# Reading an Interface: A Three-Helix Minibinder on Acylphosphatase

The surface at stake is a patch of acylphosphatase, a small enzyme that splits acyl phosphates. It is built mostly from loops, with a basic stretch of helix on one side and strand residues alongside. Three kinds of chemistry therefore sit close together: an exposed aromatic ring, a group of positive charges, and a run of small loop residues whose backbone can hydrogen-bond. A binder has to satisfy all three.

Target, acylphosphatase (bilaterian sequence): MLCHFSIPCVSDSMATGSGNVGSKETTNVSFVSCDFEVFGTVQGVFFRKHTQKEATKLNLVGWVKNASSGTVQGHMEGRKDNINKMKTWLRTTGSPKSKITKADFSNEKTITQLNGTSFNVNK

Starting binder, an 81-residue minibinder: QRRKDLRRKIEASREQIRLMRALEKIAGKPESDPERQRIYRLAQKFDREQWRLMDEFNEKNGVSDDEFEKLVFEEEAKLNQ

The two are predicted to dock like this:
């Protein structure tokens, strides 16, 4: 039952540096949670499928959907470094036939555990 | 047979893109606007058709989603010549 050291520990951006008690054991791995919205020619071009593949590769959980505004919207959670990689992918890369004009990120917060086990395409 | 299925996917994609561009032109109307809702519902229909076509094609031909995408792009390139 020994803990699962791979259990995420918090690294809260609002509390960075706090909670360290003179130990070199820095096992406080936190997760980041945020929402995204991607603008451009992003529907009908396999964008959601590629988003799922990239997010899964980056060990992110969450979901992605087409929105009635013509954008692609979603939610993602994972380690901060992987969230940052995904943000770059959503801003600059996307699916091969997509044309991204911008990507917005909102509701970003530090969380202590993931709210799910996979990254899904919502139809 | 396979080319015909791929062309149906390409056509549905082009219709969806056209409809999303039409939505952009009336983005000043509220989301509840009947014309906006009608255009979006039609785009959703083409979106569901594309997923169905992919699933059926992959099952029939024993290919993956990645292989399906590659075949779609190759067929579209031929149509653009």
């Amino acid at each position: 039952m020994l803990c699962h050291f791979s259990i995420p520990c918090v690294s809260d951006s609002m509390a960075t540096g706090s909670g360290n008690v003179g130990s070199k054991e820095t096992t406080n791995v936190s997760f980041v949670s945020c929402d995204f919205e991607v603008f451009g020619t992003v529907q009908g071009v396999f964008f959601r499928k590629h988003t799922q593949k990239e997010a899964t590769k980056l060990n992110l959980v969450g979901w992605v959907k087409n929105a009635s505004s013509g954008t692609v919207q979603g939610h993602m959670e994972g380690r901060k470094d992987n969230i940052n990689k995904m943000k770059t992918w959503l801003r600059t890369t996307g699916s091969p036939k997509s044309k991204i004009t911008k990507a917005d990120f909102s509701n970003e917060k530090t969380i202590t555990q993931l709210n799910g086990t996979s990254f899904n395409v919502n139809k | 047979q396979r080319r015909k299925d791929l062309r149906r996917k390409i056509e549905a994609s082009r219709e969806q893109i056209r409809l999303m561009r039409a939505l952009e032109k009336i983005a000043g109307k509220p989301e509840s606007d009947p014309e906006r809702q009608r255009i979006y519902r039609l785009a959703q229909k083409f979106d569901r058709e594309q997923w169905r076509l992919m699933d059926e094609f992959n099952e029939k031909n024993g290919v993956s989603d990645d292989e399906f995408e590659k075949l779609v792009f190759e067929e579209e390139a031929k149509l653009n010549q």

On the target, the ring is Phe46, the positive charges include Arg48, Lys49 and Lys53 on the helix, and the small residues include Thr41, Gly44 and the stretch from Ser68 to Thr71. The starting binder lays three helices over this patch. Helix 1 runs along the loop from Thr41 to Val45, helix 2 reaches Arg48 and Asn66, and helix 3 covers Phe46 and the nearby lysines.

Both the complexes and the binding effects described here come from computer models, and no experiment has tested them.

Each round applies one or more replacements to the parent, meaning the best design so far. A replacement is carried forward only if the prediction improves. Before reading past each heading, try to guess the result.

## Round 1: Phe73Tyr

If Phe73Tyr is applied to the binder, binding is predicted to go up. The replacement is kept, and the new parent carries Tyr73.

Residue 73 lies on helix 3. The original phenylalanine packs against the target's Phe46, Pro96 and Lys97, and the tyrosine touches the same three residues. The contact list therefore does not show where the gain comes from. A plausible inference is that tyrosine keeps the aromatic ring while its hydroxyl suits a site that is partly polar.

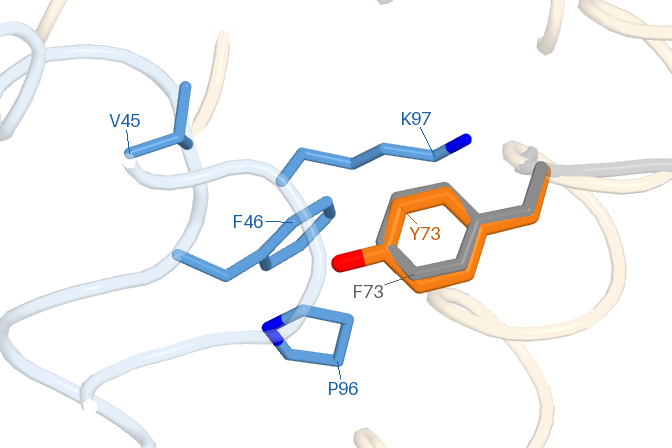
Close-up of Phe73Tyr, with the old side chain in gray, the new one in orange and the target's Val45, Phe46, Pro96 and Lys97 in blue. The close-ups each come from a single predicted structure, whose polar contacts are dashed; some don't hold up in repeat predictions, and the text doesn't count them.

## Round 2: Gln16Glu

For the Gln16Glu variant, the predicted strength of binding shrinks by a large margin. The parent keeps Gln16.

Residue 16 sits on helix 1, above the target's loop. Glutamine packs on the target's Gln43, and its side chain hydrogen-bonds to the backbone of Gly44. Glutamate gives up both contacts and hydrogen-bonds to the target's Asn66 instead. Elsewhere, the binder's Tyr73 loses its packing on Pro96. The two side chains are nearly the same size, so the likely problem is the negative charge, which seems a poor substitute for a neutral amide here.

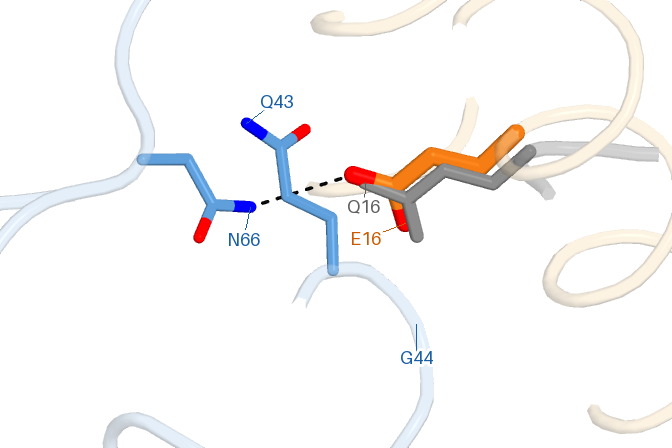
Close-up of Gln16Glu with the target's Gln43, Gly44 and Asn66.

## Round 3: Asp47Ser

After Asp47Ser, the binder is expected to hold on to the target far more loosely than the parent does. Asp47 stays.

This residue is on helix 2, facing the basic part of the target. Aspartate forms a salt bridge with the target's Arg48 and a hydrogen bond to Asn66. Serine manages only a hydrogen bond to Arg48. The probable reason is simple: serine has no charge, so it cannot replace the salt bridge.

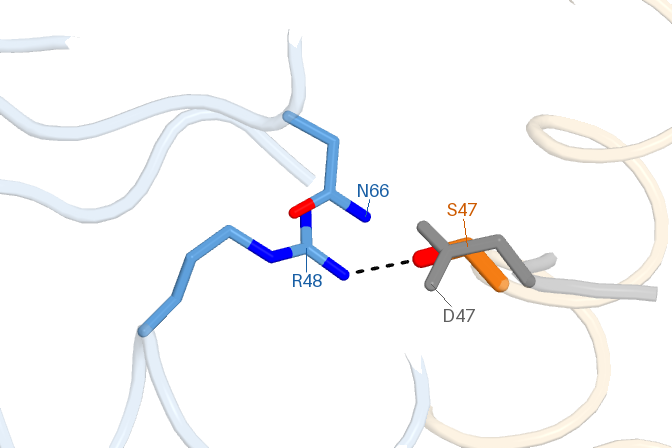
Close-up of Asp47Ser with the target's Arg48 and Asn66.

## Round 4: Ile17Gly and Glu31Pro

If Ile17Gly and Glu31Pro are applied to the binder together, binding is predicted to go down steeply. Neither is carried forward.

Ile17, on helix 1, packs on the target's Thr41, while glycine has no side chain and makes no lasting contact. Glu31, in a loop of the binder, only grazes the target's Ser68 in this parent, and proline does not reach the target at all. The side-chain hydrogen bond from the binder's Gln16 to the backbone of Gly44 also disappears. Losing a greasy side chain from helix 1 is a reasonable suspect, but this round cannot separate the two replacements.

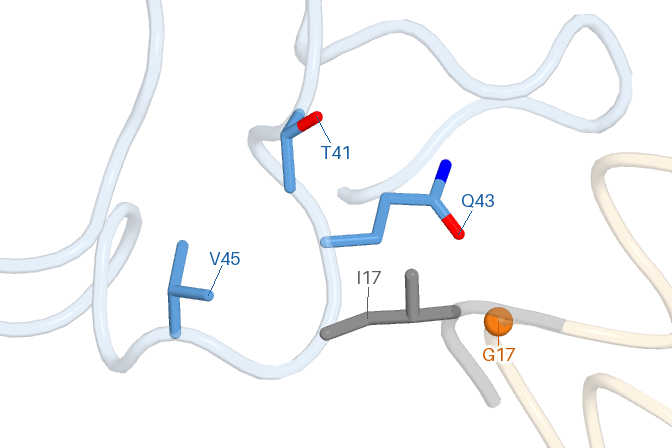
Close-up of Ile17Gly with the target's Thr41, Gln43 and Val45.

## Round 5: Ile17Asn

For the Ile17Asn variant, the predicted strength of binding again shrinks by a large margin. Ile17 stays in the parent.

This time position 17 changes alone. Isoleucine's packing on the target's Thr41 is gone, and asparagine makes only a glancing contact with Gln43. Asparagine is not much smaller than isoleucine but is far more polar, so the inference is that this spot calls for a hydrophobic side chain, not merely for something to fill the space.

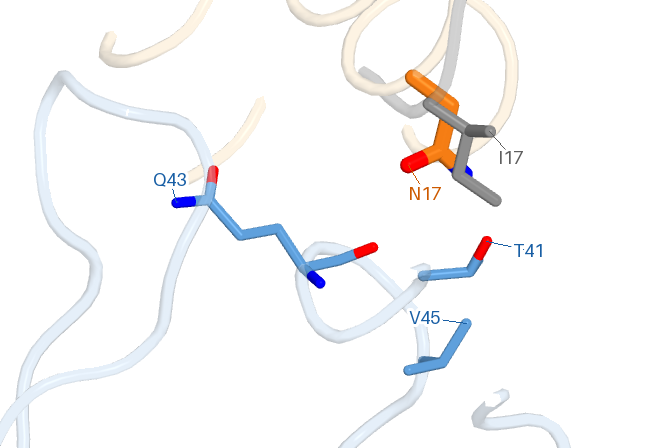
Close-up of Ile17Asn with the target's Thr41, Gln43 and Val45.

## Round 6: Glu24Gln

After Glu24Gln, the binder is expected to hold on to the target more tightly than the parent does. The replacement is kept, and the parent now carries Gln24 as well as Tyr73.

Residue 24 is on helix 1. As glutamate it makes no steady contact with the target. As glutamine its side chain hydrogen-bonds to the backbone of Gly40 and Gly70 and packs on Gly70. The neighbors respond too: the binder's Gln16 now packs on Gly44, and its Met20 on Thr41 and Val42. One contact is lost, the hydrogen bond from the binder's Asp47 to Asn66. The likely advantage is that a neutral amide can both donate and accept hydrogen bonds, which suits a stretch of exposed backbone.

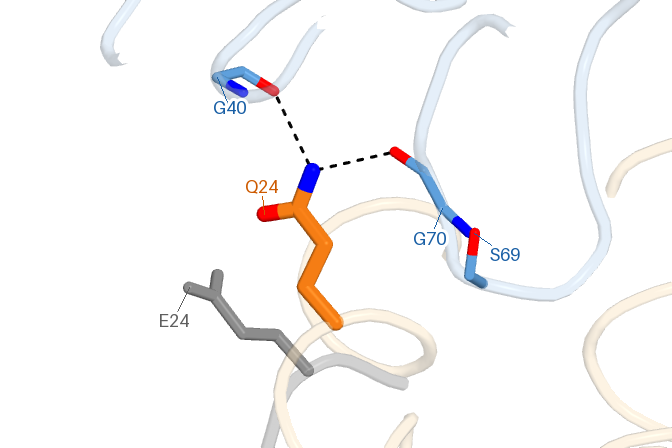
Close-up of Glu24Gln with the target's Gly40, Ser69 and Gly70.

## Round 7: Ser13Ala

If Ser13Ala is applied to the binder, binding is predicted to stay flat. With no gain to keep, the parent retains Ser13.

Ser13, on helix 1, hydrogen-bonds through its side chain to the backbone of the target's Gly44. Alanine cannot do this and merely brushes the same glycine. The bond appears to be worth little, perhaps because what the serine gains from the target it could also get from water.

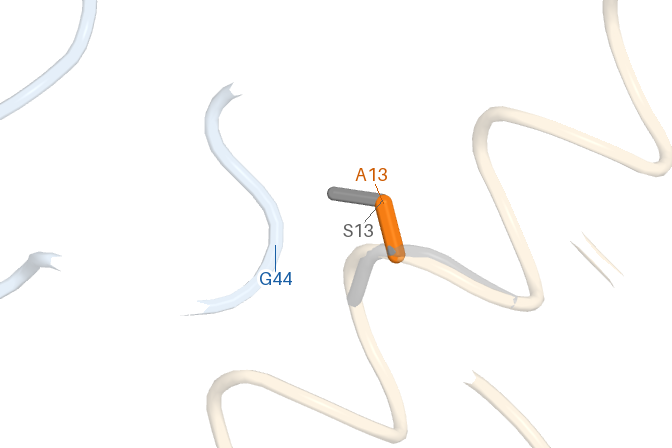
Close-up of Ser13Ala with the target's Gly44.

## Round 8: Gln16Tyr and Asp65Trp

For the variant with Gln16Tyr and Asp65Trp, the predicted strength of binding shrinks by a large margin. Both are dropped.

Tyr16 keeps the side-chain hydrogen bond to the backbone of the target's Gly44 and packs on Gly44 and Phe46, but it loses Gln43. On helix 3, Asp65 holds the target's Lys49 with a hydrogen bond from its own backbone, whereas Trp65 packs on Phe46 and Lys49. The whole binder also shifts on the target. Some contacts appear, such as a salt bridge from the binder's Glu76 to Lys97, and others vanish, including the packing of the binder's Lys9 on Phe46. Two bulky aromatics may simply not fit without moving the binder, but the blame cannot be divided between them.

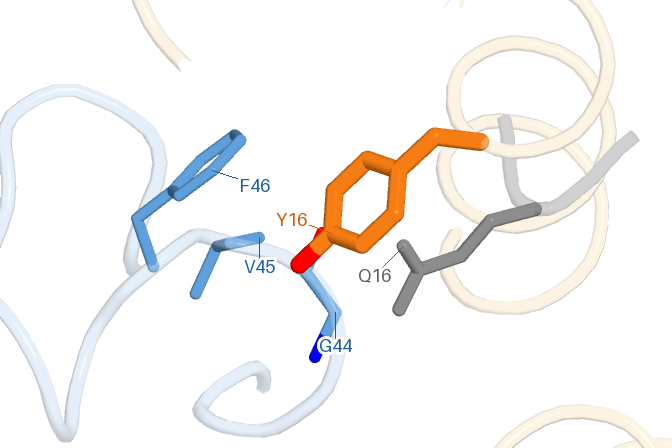
Close-up of Gln16Tyr, the old binder laid onto the new pose, with the target's Gly44, Val45 and Phe46.

## Round 9: Gln16Ala and Tyr73Phe

After Gln16Ala and Tyr73Phe, the binder is expected to hold on to the target far more loosely than the parent does. Gln16 and Tyr73 remain.

Alanine at position 16 makes no steady contact with the target, so the packing on Gln43 and Gly44 and the hydrogen bond to the backbone of Gly44 all go. Phe73, a return to the starting residue, still packs on the target's Phe46 and Lys97 but not on Pro96. The binder's Ile17 picks up packing on Gln43 and Gly44, which evidently does not compensate. The pair cannot be split here, though the drop agrees with the earlier results at both positions.

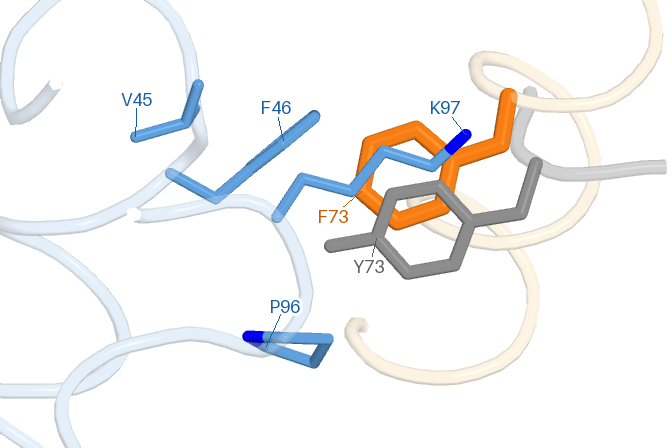
Close-up of Tyr73Phe with the target's Val45, Phe46, Pro96 and Lys97.

## Round 10: Glu69Asp

If Glu69Asp is applied to the binder, binding is predicted to go down. Glu69 stays.

On helix 3, Glu69 packs on the target's Phe46 and His50, forms a salt bridge with Lys49 and hydrogen-bonds to His50. Aspartate keeps both polar contacts but loses the packing. The binder's Trp51 gains contacts with Phe46 and Lys49, while its Met20 loses Thr41 and Val42. The charge is unchanged, so the shorter side chain is the likely weakness.

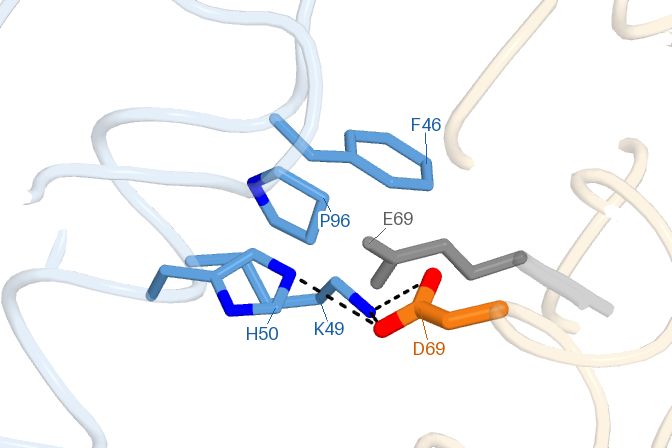
Close-up of Glu69Asp with the target's Phe46, Lys49, His50 and Pro96.

## Round 11: Lys9Tyr

For the Lys9Tyr variant, the predicted strength of binding persists, neither better nor worse. The parent keeps Lys9.

Position 9 is on helix 1, and both lysine and tyrosine pack on the target's Phe46. The binder's Gln16 swaps its hydrogen bond to the backbone of Gly44 for one to Gln43. An aromatic ring might be expected to do better against another ring, but no such benefit shows, and the contacts offer no further explanation.

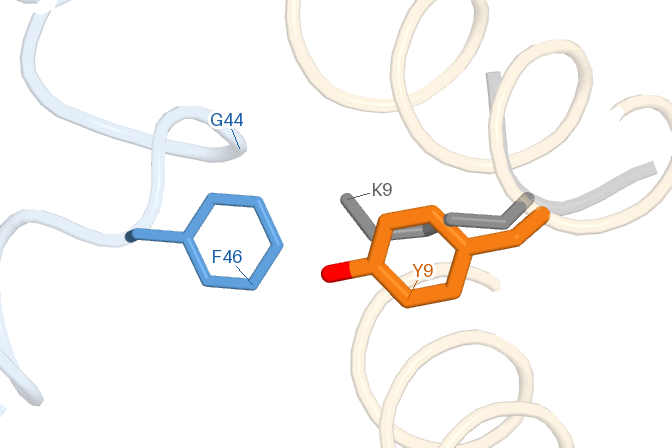
Close-up of Lys9Tyr with the target's Gly44 and Phe46.

## Round 12: Glu31Arg and Glu69Tyr

After Glu31Arg and Glu69Tyr, the binder is expected to hold on to the target far more loosely than the parent does. Both are set aside.

Arg31 only skims the target's Ser68, where Glu31 makes a hydrogen bond. Tyr69 packs on the target's Phe46, Lys49 and His50 but loses the salt bridge to Lys49 and the hydrogen bond to His50. The binder's Asp65 takes up a salt bridge with Lys49, yet its Met20 loses three contacts. Removing a negative charge beside a lysine probably hurts, though the two replacements are not tested apart here.

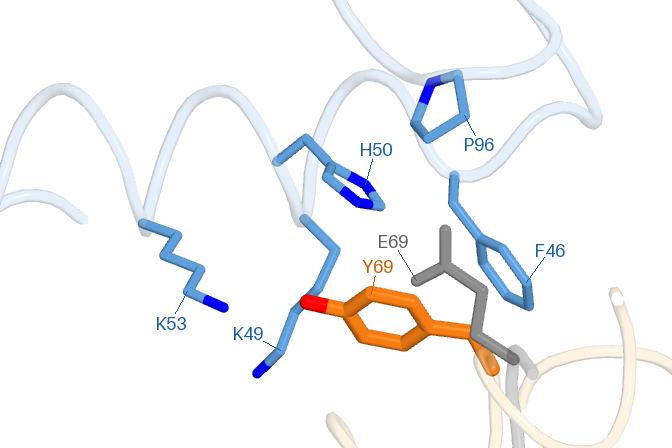
Close-up of Glu69Tyr with the target's Phe46, Lys49, His50, Lys53 and Pro96.

## Round 13: Arg21Glu

If Arg21Glu is applied to the binder, binding is predicted to go down. Arg21 stays.

Arg21, on helix 1, hydrogen-bonds to the target's Thr41. Glutamate makes no steady contact, and the binder's Met20 and Ala27 lose some packing as well. The likely cause is the loss of that hydrogen bond. Negative charge helps elsewhere on this binder, but not at this position.

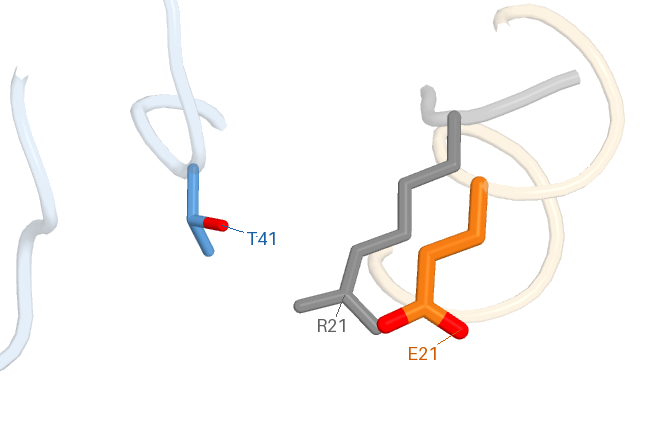
Close-up of Arg21Glu with the target's Thr41.

## Round 14: Met20Ala and Tyr40Ser

For the variant with Met20Ala and Tyr40Ser, the predicted strength of binding grows. Both are kept, so the parent now carries Tyr73, Gln24, Ala20 and Ser40.

On helix 1, Met20 packs on the target's Thr41, Val42, Gln43 and Gly70, and alanine keeps only the last two. On helix 2, Tyr40 hydrogen-bonds through its side chain to the backbone of Asn66 and packs on Ala67 and Ser68, whereas serine hardly reaches Ser68. The binder's Arg36 also loses its hydrogen bonds to Ser68. In return, the binder's Leu23 packs on Ser69, while Gln24 packs on Thr71 and forms a backbone-to-backbone hydrogen bond with Ser69. Smaller side chains may let helix 1 settle closer to the target, but the count of contacts does not clearly explain the gain, and neither replacement can claim it alone.

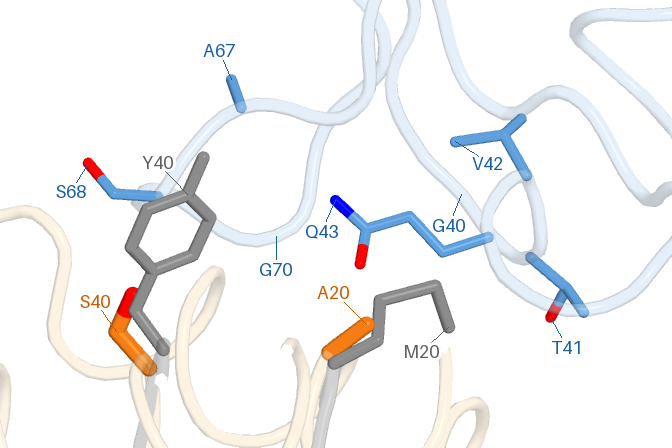
Close-up of Met20Ala and Tyr40Ser with the target's Gly40, Thr41, Val42, Gln43, Ala67, Ser68 and Gly70.

## Round 15: Ser40Arg

After Ser40Arg, the binder is expected to hold on to the target about as tightly as the parent does. Ser40 stays.

Arginine packs on the target's Ser68, which serine scarcely meets. The extra contact brings no predicted benefit, which suggests that this edge of the interface is tolerant.

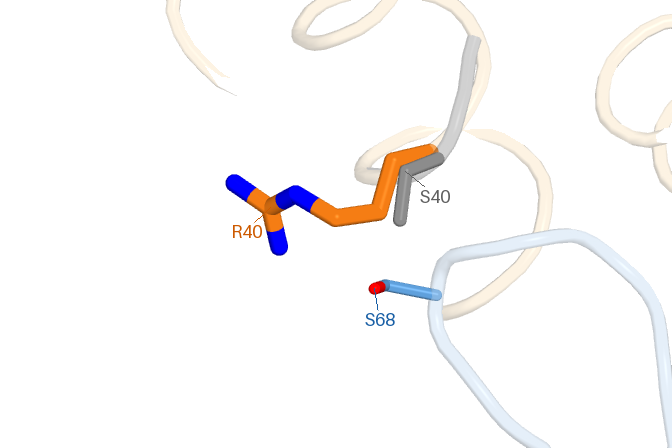
Close-up of Ser40Arg with the target's Ser68.

## Round 16: Asp66Glu

If Asp66Glu is applied to the binder, binding is predicted to stay flat. Asp66 is retained.

Asp66, on helix 3, forms salt bridges with the target's Lys49 and Lys53. Glutamate keeps only the one to Lys53. The binder's Glu69 also loses its salt bridge to Lys49, but Asp65 gains one. The negative charge survives the replacement and Lys49 still has an acidic partner, which probably explains the even result.

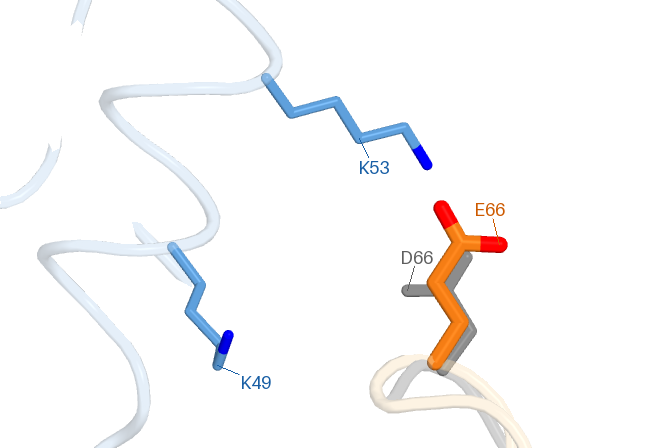
Close-up of Asp66Glu with the target's Lys49 and Lys53.

## Round 17: Glu31Asp

For the Glu31Asp variant, the predicted strength of binding persists at the parent's level. Glu31 stays.

Glutamate hydrogen-bonds to the target's Ser68 from the binder's loop, and the shorter aspartate makes no steady contact. Losing this bond costs nothing noticeable, so it is probably a marginal one.

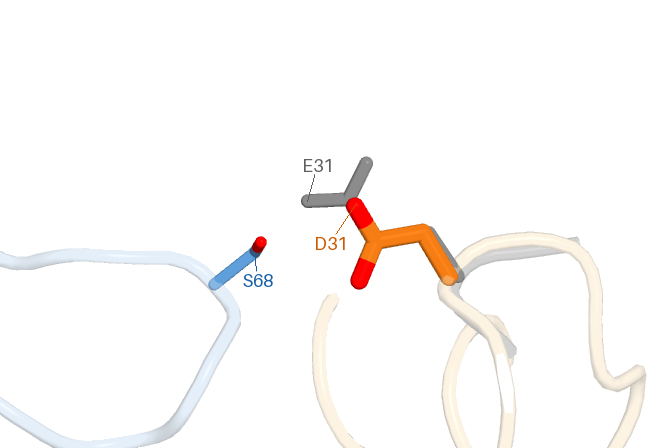
Close-up of Glu31Asp with the target's Ser68.

## The Final Design

The best design overall is the parent left by Round 14. It differs from the start by Phe73Tyr, Glu24Gln, Met20Ala and Tyr40Ser, and it is predicted to bind far more strongly than the starting binder.

Final binder: QRRKDLRRKIEASREQIRLARALQKIAGKPESDPERQRISRLAQKFDREQWRLMDEFNEKNGVSDDEFEKLVYEEEAKLNQ

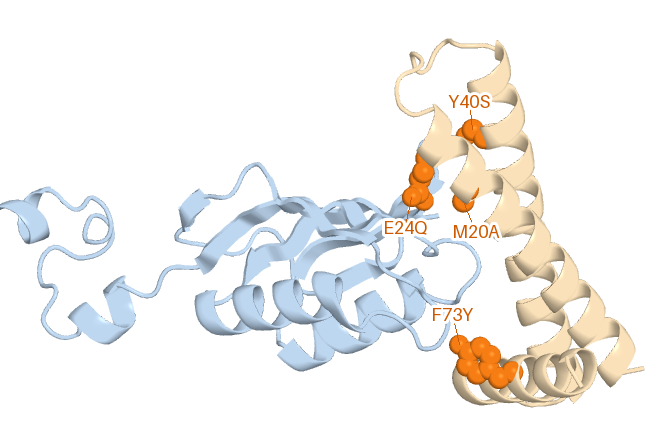
The whole final complex, with the target in pale blue, the binder in pale orange and the side chains that differ from the start as orange spheres.

## What This Target Wants from a Binder

The predictions favor a helix 1 that is hydrophobic at one point and amide-rich around it. Position 17 should be hydrophobic, since asparagine alone is costly there and glycine fares badly in a pair. Position 16 favors glutamine against the target's Gln43 and Gly44: glutamate alone is strongly unfavorable, and tyrosine and alanine each appear in failing pairs. Position 24 also favors glutamine, which reaches the backbone of Gly40 and Gly70. Arginine is preferred to glutamate at position 21, near Thr41. Alanine at 20 and serine at 40 are favored as a pair, with their separate shares unknown.

Facing the target's basic residues, the predictions favor acids of the right length. Asp47 pairs with Arg48, and serine is a poor stand-in. Glu69 serves Lys49 and His50 while packing on Phe46, and aspartate is too short to do all of that. Position 66 accepts either acid. At position 73, tyrosine is preferred to phenylalanine against Phe46, Pro96 and Lys97.

Other positions look forgiving: 9 accepts lysine or tyrosine, 13 serine or alanine, 31 glutamate or aspartate, and 40 serine or arginine. Phe68, Val72 and Trp51 also touch the target in the final model, but they are never varied, so their importance remains open.

What to avoid, on these predictions, is a polar side chain at 17, a negative charge at 16 or 21, and the loss of the acid at 47. It is also unwise to judge a replacement by its number of contacts: an added contact at position 40 brings no gain, and the pair at 20 and 40 improves the prediction while giving several contacts up.